# Editing an antibody Fv against a thioredoxin-like fold protein

The target was a thioredoxin-like fold domain-containing protein from unclassified Deltaproteobacteria.

Target sequence: MSIEIIILTAPGCTTCGQAKATVQKVVEQGRQEFPGLSYRTVDVAESPEIGTQYGVLSTPAIIINDTLAFRGVPKEKALIKKLESLCM

Starting Fv, numbered sequentially along each chain: VH: EVQLVESGGGLVQPGGSLRLSCAASGFSISNKYIHWVRQAPGKGLEWVARIKKEGGRIRYADSVKGRFTISADTSKNTAYLQMNSLRAEDTAVYYCARELFDDDDTWDAFEYWGQGTLVTVSS VL: DIQMTQSPSSLSASVGDRVTITCRASQDLKLDDEQDLAWYQQKPGKAPKLLIYWGTTLQSGVPSRFSGSGSGTDFTLTISSLQPEDFATYYCQQYYFLRYTFGQGTKVEIK

Predicted starting complex, target first:
């Protein structure tokens, strides 16, 4: 099973670095628990259609397997719990 | 008055099977994490498995994965540990325990424990 | 896997003594500004009893002579004035990132 996390960012987003750091930590720490876990960052200013596709009006936002999972910076444990629910 | 009561322990031969029960009272197990923790005679504590029935959240220790199955029956307010392909090193007192909080966004330490049930795996 | 190492394996102390037990994790246990570490007390023939969670938070009903300290990888359980009922084995436990590991235990004997 593979899970892809997409971090939606924008220029001038003051908390997007924190969101990326949170996702990066969870992905790095969770490779045994979540085999095939990956992430990427998408700048909505460069690809505005992705914000429209998921109904995202502000950044950061976290998309997991084509579903908007979090608005803003997620708590680390909330992200881990969401990933656990998808690996069932 | 939260209570957990284990049962089903006994003597079993290697390769055999046994099912443990953890009967809960004073709370509903459906939205709580229930854990199994074991302790071999004269040894320390070892985590075995956990379940939260709501959301289907199940995990196992590597030492038991593929051999043990944790489950829950919310109508009986009871969690189970089905133990197959038992080995001598599975000999232990088995405790069930409940986590401290019921927040879906976290997990934590074990506040409530049962009295334990002894499983002896011996020829 | 996260390894948890307790020290000492056993100790003997007098009533009224300050007792410290240490626990070292093989990696940082912090998530969301919480230290995912607990301390338990276990008396012979009984189930463990939760004393401390999140590294430093005293569980309800636990006497205030018990305290937890430390962060990251190094944690300490302190009993400020040892009482006769504190004869027991003490375990640390990490619950970091859906993993659960206990230390090997520290037996405390009252002289």
């Amino acid at each position: 099973m593979s899970i892809e996390i997409i971090i939606l960012t924008a220029p001038g987003c003051t908390t997007c670095g924190q969101a990326k750091a949170t996702v990066q930590k969870v992905v790095e720490q969770g490779r045994q628990e979540f085999p095939g876990l990956s992430y990427r960052t998408v700048d909505v200013a460069e690809s505005p259609e992705i914000g429209t596709q998921y109904g995202v009006l502000s950044t950061p936002a976290i998309i997991i397997n084509d579903t908007l999972a979090f608005r803003g910076v997620p708590k680390e444990k909330a992200l881990i719990k969401k990933l656990e629910s998808l690996c069932m | 008055e939260v209570q957990l009561v284990e049962s089903g322990g006994g003597l079993v031969q290697p390769g055999g099977s046994l099912r443990l029960s953890c009967a809960a009272s004073g709370f509903s197990i459906s939205n709580k994490y229930i854990h199994w923790v074991r302790q071999a005679p004269g040894k320390g504590l070892e985590w075995v498995a956990r379940i939260k029935k709501e959301g289907g959240r199940i995990r196992y220790a590597d030492s038991v994965k593929g051999r043990f199955t944790i489950s829950a029956d919310t109508s009986k307010n009871t969690a189970y540990l089905q133990m197959n392909s038992l080995r001598a090193e599975d000999t232990a007192v088995y405790y069930c325990a409940r986590e401290l909080f019921d927040d879906d966004d976290t997990w934590d330490a074990f506040e409530y424990w049962g009295q334990g049930t002894l499983v002896t795996v011996s020829s | 896997d996260i390894q948890m190492t307790q020290s000492p394996s056993s100790l003997s102390a007098s009533v009224g003594d300050r007792v410290t037990i240490t626990c070292r994790a093989s990696q940082d246990l912090k998530l969301d500004d919480e230290q995912d570490l607990a301390w338990y007390q276990q008396k012979p023939g009984k189930a463990p009893k939760l004393l401390i969670y999140w590294g430093t938070t005293l569980q309800s009903g636990v006497p205030s002579r018990f305290s937890g300290s430390g962060s990251g990888t190094d944690f300490t359980l302190t009993i400020s004035s040892l009482q006769p009922e504190d004869f027991a084995t003490y375990y640390c436990q990490q619950y970091y990132f859906l993993r659960y590991t206990f230390g090997q235990g520290t037996k405390v004997e009252i002289k």

Every structure and every judgment of binding below came from computation, and none was measured.

## 1. Light-chain R99S

For the light-chain R99S variant, the predicted strength of binding stayed about the same. In CDR-L3, the arginine had formed a salt bridge with target E33 and a hydrogen bond to the backbone of target Q29. Serine kept neither, which suggested that these contacts contributed little overall, perhaps because water competes well for such polar groups. The starting sequence remained the working design.

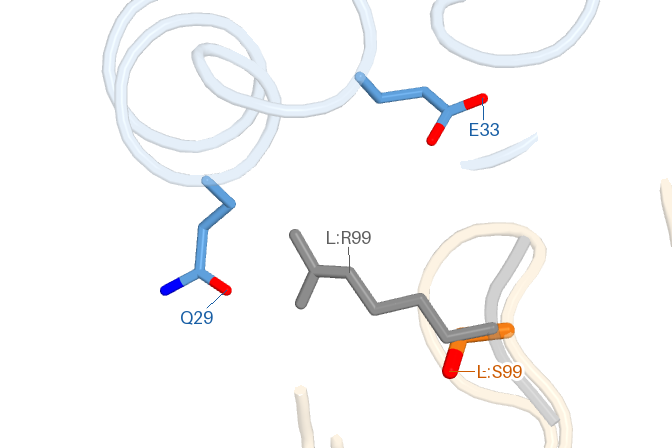
Light-chain R99S is shown with target Q29 and E33, with the old side chain in gray, the new one in orange and target residues in blue. In every panel, a dashed line is a polar contact in that particular model; only those that persist from model to model count as bonds in the text.

## 2. Light-chain K30L

Checked in silico, light-chain K30L looked like an upgrade. This CDR-L1 residue hydrogen-bonded to target K25 through its own backbone both before and after the edit, so the contacts did not explain the gain. One possibility was that removing a positive charge near a target lysine eased repulsion. The edit entered the working design.

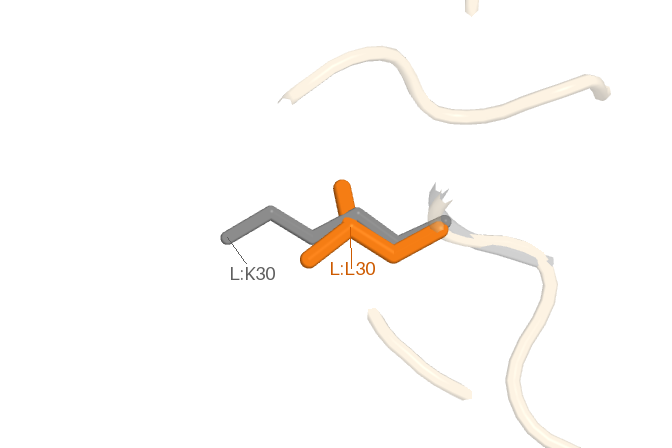
Light-chain K30L is shown, with no target residue near enough to draw.

## 3. Light-chain E34K

Light-chain E34K was predicted to favor complex formation. The CDR-L1 glutamate had formed a salt bridge with target K77, whereas the lysine found no lasting partner on the target. Elsewhere, a hydrogen bond from the backbone of heavy-chain W107 to target K77, also seen in the starting design, reappeared.

Losing a salt bridge was an unlikely source of improvement. The charge reversal may instead have relieved repulsion within an acidic loop that also held light-chain D32 and D36. The edit was carried forward alongside K30L.

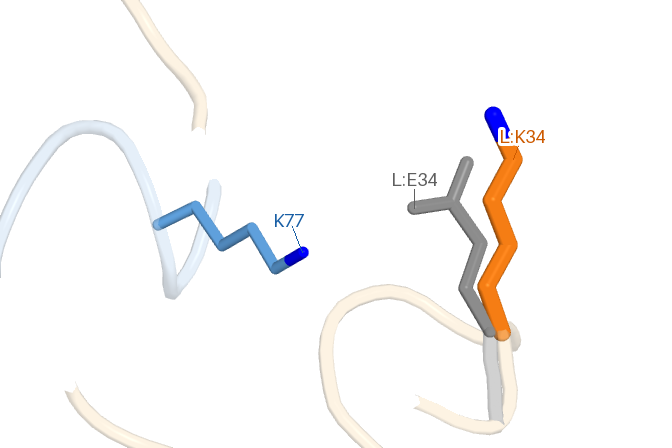
Light-chain E34K is shown with target K77.

## 4. Light-chain Y95D

Swapped into the working design, light-chain Y95D impaired predicted binding. Neither residue at this CDR-L3 position made a consistent contact with the target. The changes appeared on the other chain, where heavy-chain R57 lost its salt bridge with target E84 and its hydrogen bond to the backbone of target K81. Heavy-chain K52 also ceased to lie near the like charge of K81. The tyrosine may have supported the arrangement of the binding loops, and it was retained.

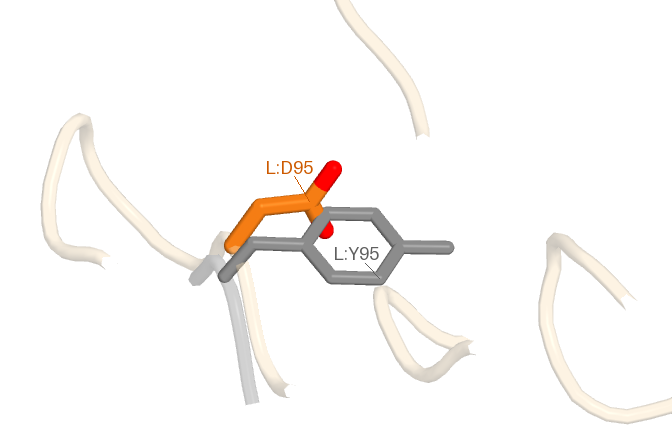
Light-chain Y95D is shown without target residues, as none lies close enough.

## 5. Heavy-chain W107P

With heavy-chain W107P, the modelled strength of binding persisted. The CDR-H3 tryptophan had rested against target K77, I80 and K81, with its backbone hydrogen-bonded to K77. Proline only grazed K77. The salt bridge from heavy-chain R57 to target E84 also disappeared, as did the backbone hydrogen bond from heavy-chain D104 to target K81.

In exchange, heavy-chain D105 formed a salt bridge with target K75, heavy-chain D108 paired with target K77 and K81, and heavy-chain K52 no longer sat near K81. These electrostatic gains plausibly offset the losses. The edit was not kept.

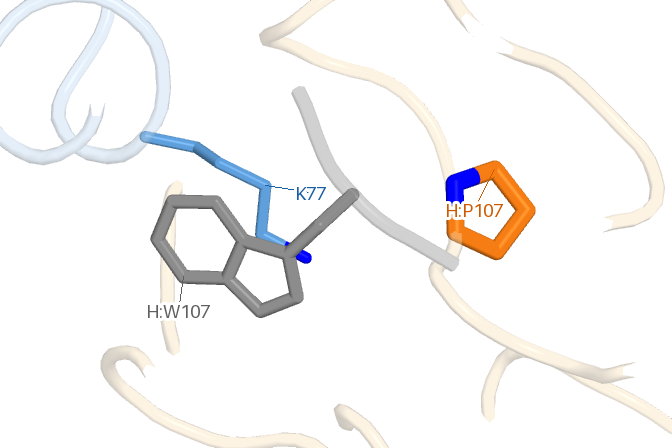
Heavy-chain W107P is shown with target K77, with the old binder superimposed on the new pose.

## 6. Heavy-chain G55D

In the computation, heavy-chain G55D looked like a wash. Glycine and aspartate alike only brushed target M88 from CDR-H2. This peripheral position apparently had room for a charged side chain but offered it no useful partner. The working design stayed as it was.

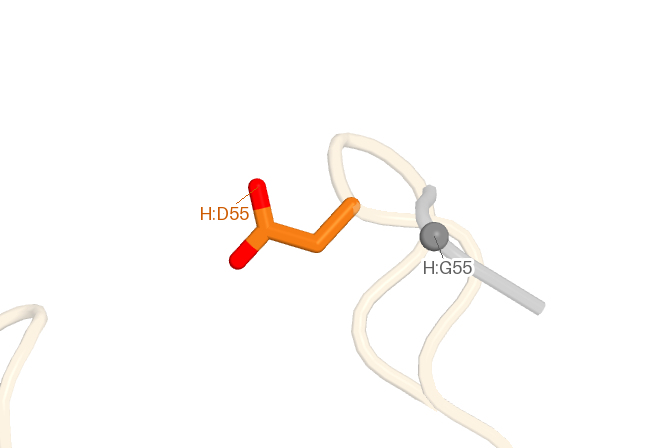
Heavy-chain G55D is shown, with no target residue within drawing range.

## 7. Light-chain L31W

Light-chain L31W was predicted to disfavor complex formation strongly. The CDR-L1 leucine had nestled against target E76, K77 and I80, a helical surface where the isoleucine and the carbon stems of the charged residues could accommodate a nonpolar group. With tryptophan, the complex could not be modelled reliably, so its contacts were unknown. A reasonable inference was that the indole ring was too bulky for the space. Leucine stayed.

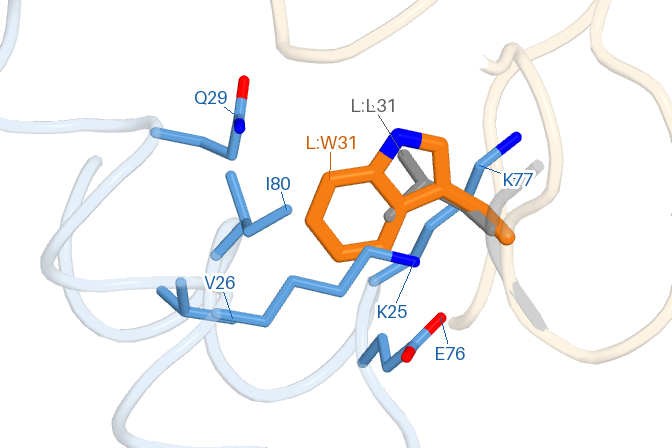
Light-chain L31W is shown among target K25, V26, Q29, E76, K77 and I80.

## 8. Light-chain L98P

Introduced into the working design, light-chain L98P weakened computed binding. The CDR-L3 leucine had lain against target I80 and E84, while proline reached only I80. Heavy-chain R59 gained a salt bridge with target E84, but heavy-chain R57 lost its own, along with its hydrogen bond to the backbone of target K81. The shorter reach of proline probably mattered, and its constrained backbone may have added to the cost. The edit was dropped.

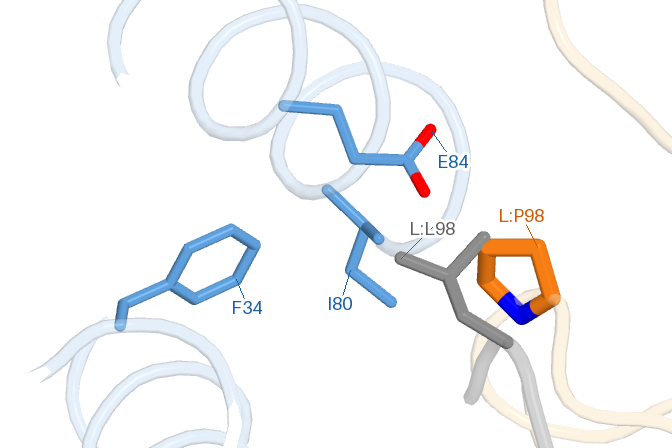
Light-chain L98P is shown with target F34, I80 and E84.

## 9. Heavy-chain G56R

For the heavy-chain G56R variant, predicted binding held roughly steady. The CDR-H2 glycine had made only glancing contact with target M88, and arginine formed no persistent interaction with the target. Little seemed to be lost or gained, and the edit was not adopted.

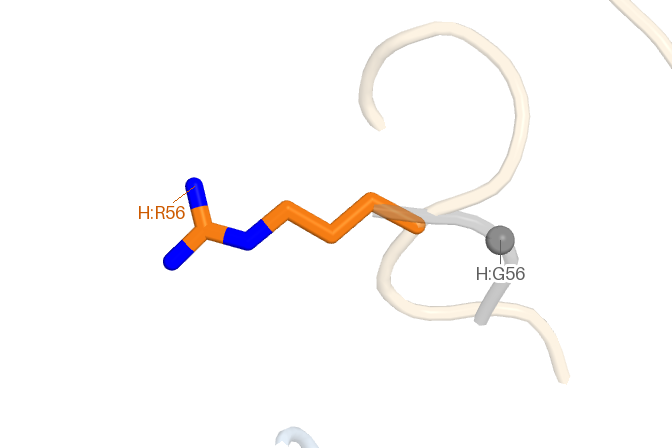
Heavy-chain G56R is shown, with the target too distant for any residue to be drawn.

## 10. Heavy-chain G56S and D104P, light-chain F97Y

Checked together in silico, heavy-chain G56S, heavy-chain D104P and light-chain F97Y looked like an upgrade. In CDR-H2, serine settled against target M88, which glycine had scarcely reached. In CDR-H3, proline preserved the backbone hydrogen bond to target K81 and may have stiffened the loop.

In CDR-L3, tyrosine kept the phenylalanine's contacts with target V26, Q29, G30, F34 and I80. It also touched target E33 and hydrogen-bonded to the backbone of V26, a fitting role for an aromatic ring tipped with a hydroxyl. Elsewhere, heavy-chain Y33 gained a hydrogen bond to target E84, while heavy-chain R57 lost its bond to the backbone of target K81.

Because the edits arrived together, none could be credited alone. All three entered the working design.

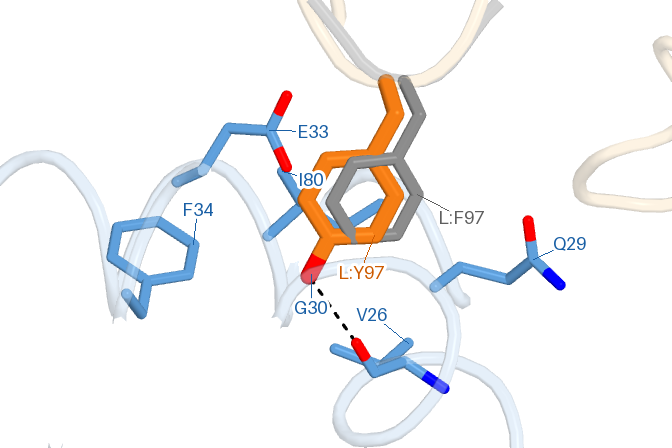
Light-chain F97Y is shown with target V26, Q29, G30, E33, F34 and I80.

## 11. Light-chain L98G

By prediction, light-chain L98G greatly disfavored complex formation. Glycine removed the side chain that had covered target I80 and E84, and no trustworthy binding pose emerged. Together with the proline result, this suggested that the position needed leucine's nonpolar bulk, although both replacements could also have disturbed the shape of CDR-L3. The edit was discarded.

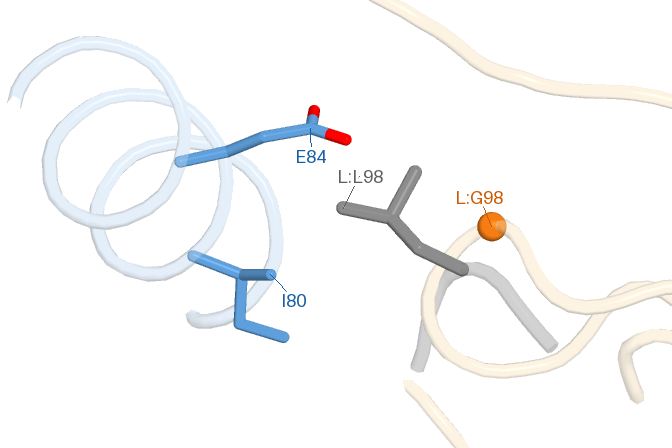
Light-chain L98G is shown with target I80 and E84.

## 12. Light-chain Y95R

Placed in the working design, light-chain Y95R severely impaired modelled binding. The tyrosine now lightly touched target K77, while arginine held no stable target contact. Heavy-chain W107 lost its backbone hydrogen bond to target K77 and its packing against target K81.

New hydrogen bonds joined the backbone of heavy-chain D103 to target K81 and light-chain Y97 to target E76, and heavy-chain K52 was no longer near K81, but these changes evidently did not compensate. The scattered effects again hinted at a supporting role for the tyrosine, which was kept.

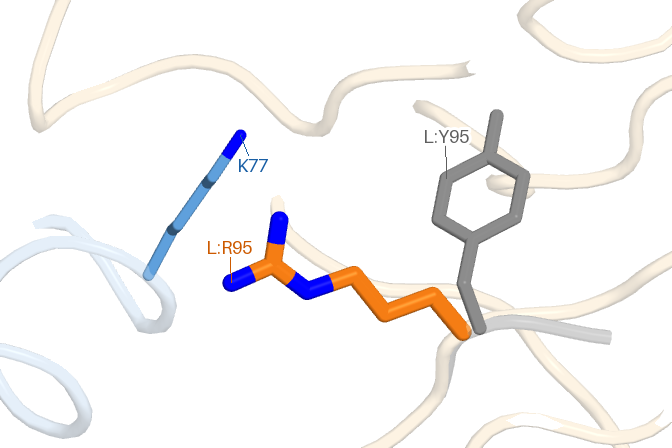
Light-chain Y95R is shown with target K77.

## 13. Light-chain Y95D in a new background

When light-chain Y95D was repeated on the updated working design, the predicted strength of binding shrank sharply. Aspartate skimmed target K77 much as tyrosine had, and the only contact lost was the like-charge approach of heavy-chain K52 to target K81. The contacts therefore did not explain the drop. Since both an acidic and a basic replacement fared poorly, the likelier cause was loss of the aromatic ring or intolerance of either charge. Tyrosine remained.

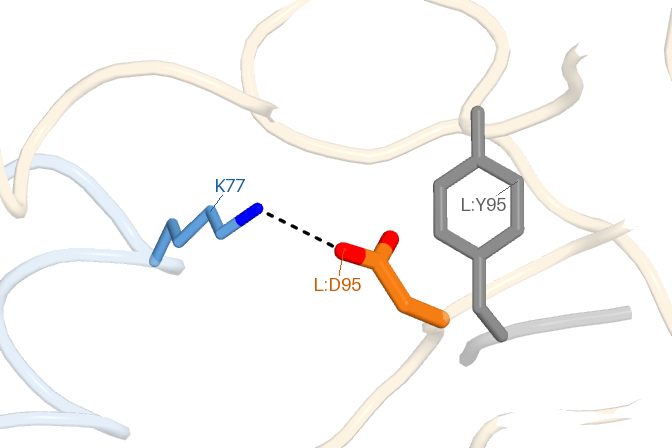
Light-chain Y95D is shown with target K77.

## 14. Heavy-chain T106W

Evaluated computationally, heavy-chain T106W looked like a downgrade. The CDR-H3 threonine had hydrogen-bonded to target K81 through its backbone. Tryptophan kept that bond and also leaned on target K77, so the contacts gave no clear reason for the loss. The larger side chain may have strained the loop. The edit was not carried forward.

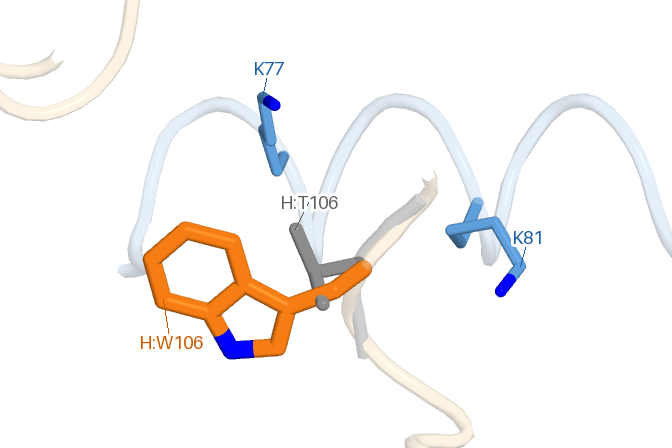
Heavy-chain T106W is shown with target K77 and K81.

## 15. Light-chain L31W, Y97F and L98G

Together, light-chain L31W, Y97F and L98G were predicted to disfavor complex formation heavily. All three original residues had touched target I80, and the tyrosine had also hydrogen-bonded to the backbone of target V26. The variant yielded no dependable model of the complex. L31W and L98G had each been very damaging alone, so this design revealed little about the return to phenylalanine. None of the edits was kept.

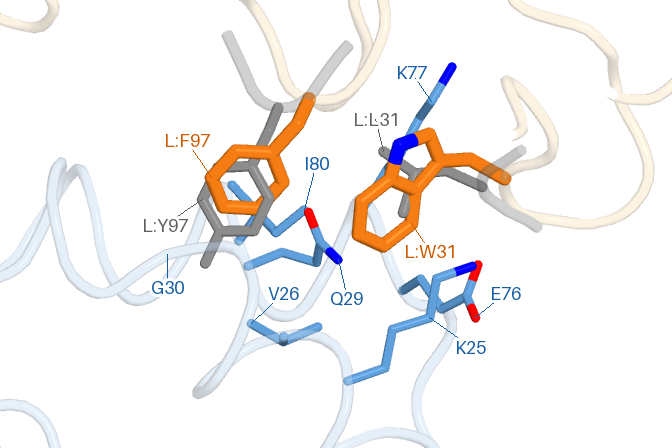
Light-chain Y97F and L31W are shown with target K25, V26, Q29, G30, E76, K77 and I80.

## The final design and what the target favored

Design 10 was the best overall, carrying light-chain K30L, E34K and F97Y with heavy-chain G56S and D104P. Its predicted binding was far better than that of the starting design, and its interface was modelled with confidence.

Final sequence: VH: EVQLVESGGGLVQPGGSLRLSCAASGFSISNKYIHWVRQAPGKGLEWVARIKKEGSRIRYADSVKGRFTISADTSKNTAYLQMNSLRAEDTAVYYCARELFDDPDTWDAFEYWGQGTLVTVSS VL: DIQMTQSPSSLSASVGDRVTITCRASQDLLLDDKQDLAWYQQKPGKAPKLLIYWGTTLQSGVPSRFSGSGSGTDFTLTISSLQPEDFATYYCQQYYYLRYTFGQGTKVEIK

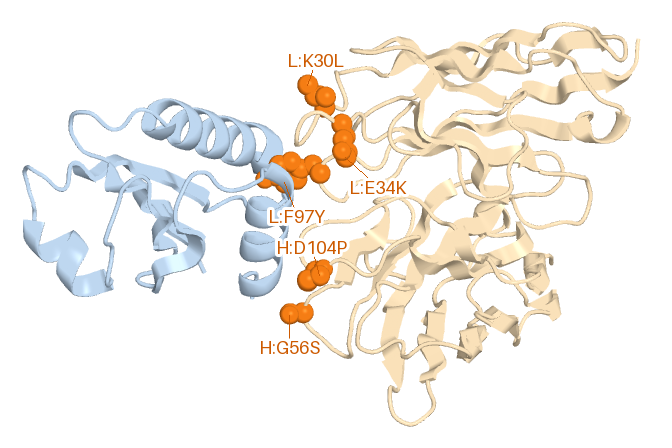
The whole final complex is shown with the target in pale blue, the binder in pale orange and the side chains that differ from the start as orange spheres.

The predictions favored a close nonpolar fit around target I80, supplied by leucines at light-chain 31 and 98 and an aromatic ring at light-chain 97 that also reached target V26 and F34. Tyrosine at 97 was favored in combination with serine at heavy-chain 56 and proline at heavy-chain 104. Light-chain 95 did best as tyrosine despite minimal target contact, while CDR-L1 preferred leucine to lysine at 30 and lysine to glutamate at 34.

Polar partners surrounded this center. Light-chain D36 paired with target K77, light-chain D32 hydrogen-bonded to the backbone of target E76 and K77, and heavy-chain R50 and Y33 engaged target E84. The CDR-H3 backbone bonded to target K77 and K81. Some contacts proved dispensable, including the salt bridges of light-chain R99 and E34, and the packing of heavy-chain W107 when new salt bridges formed.

The predictions argued against enlarging light-chain 31 to tryptophan, replacing light-chain 98 with glycine or proline, putting either charge at light-chain 95, and adding tryptophan's bulk at heavy-chain 106.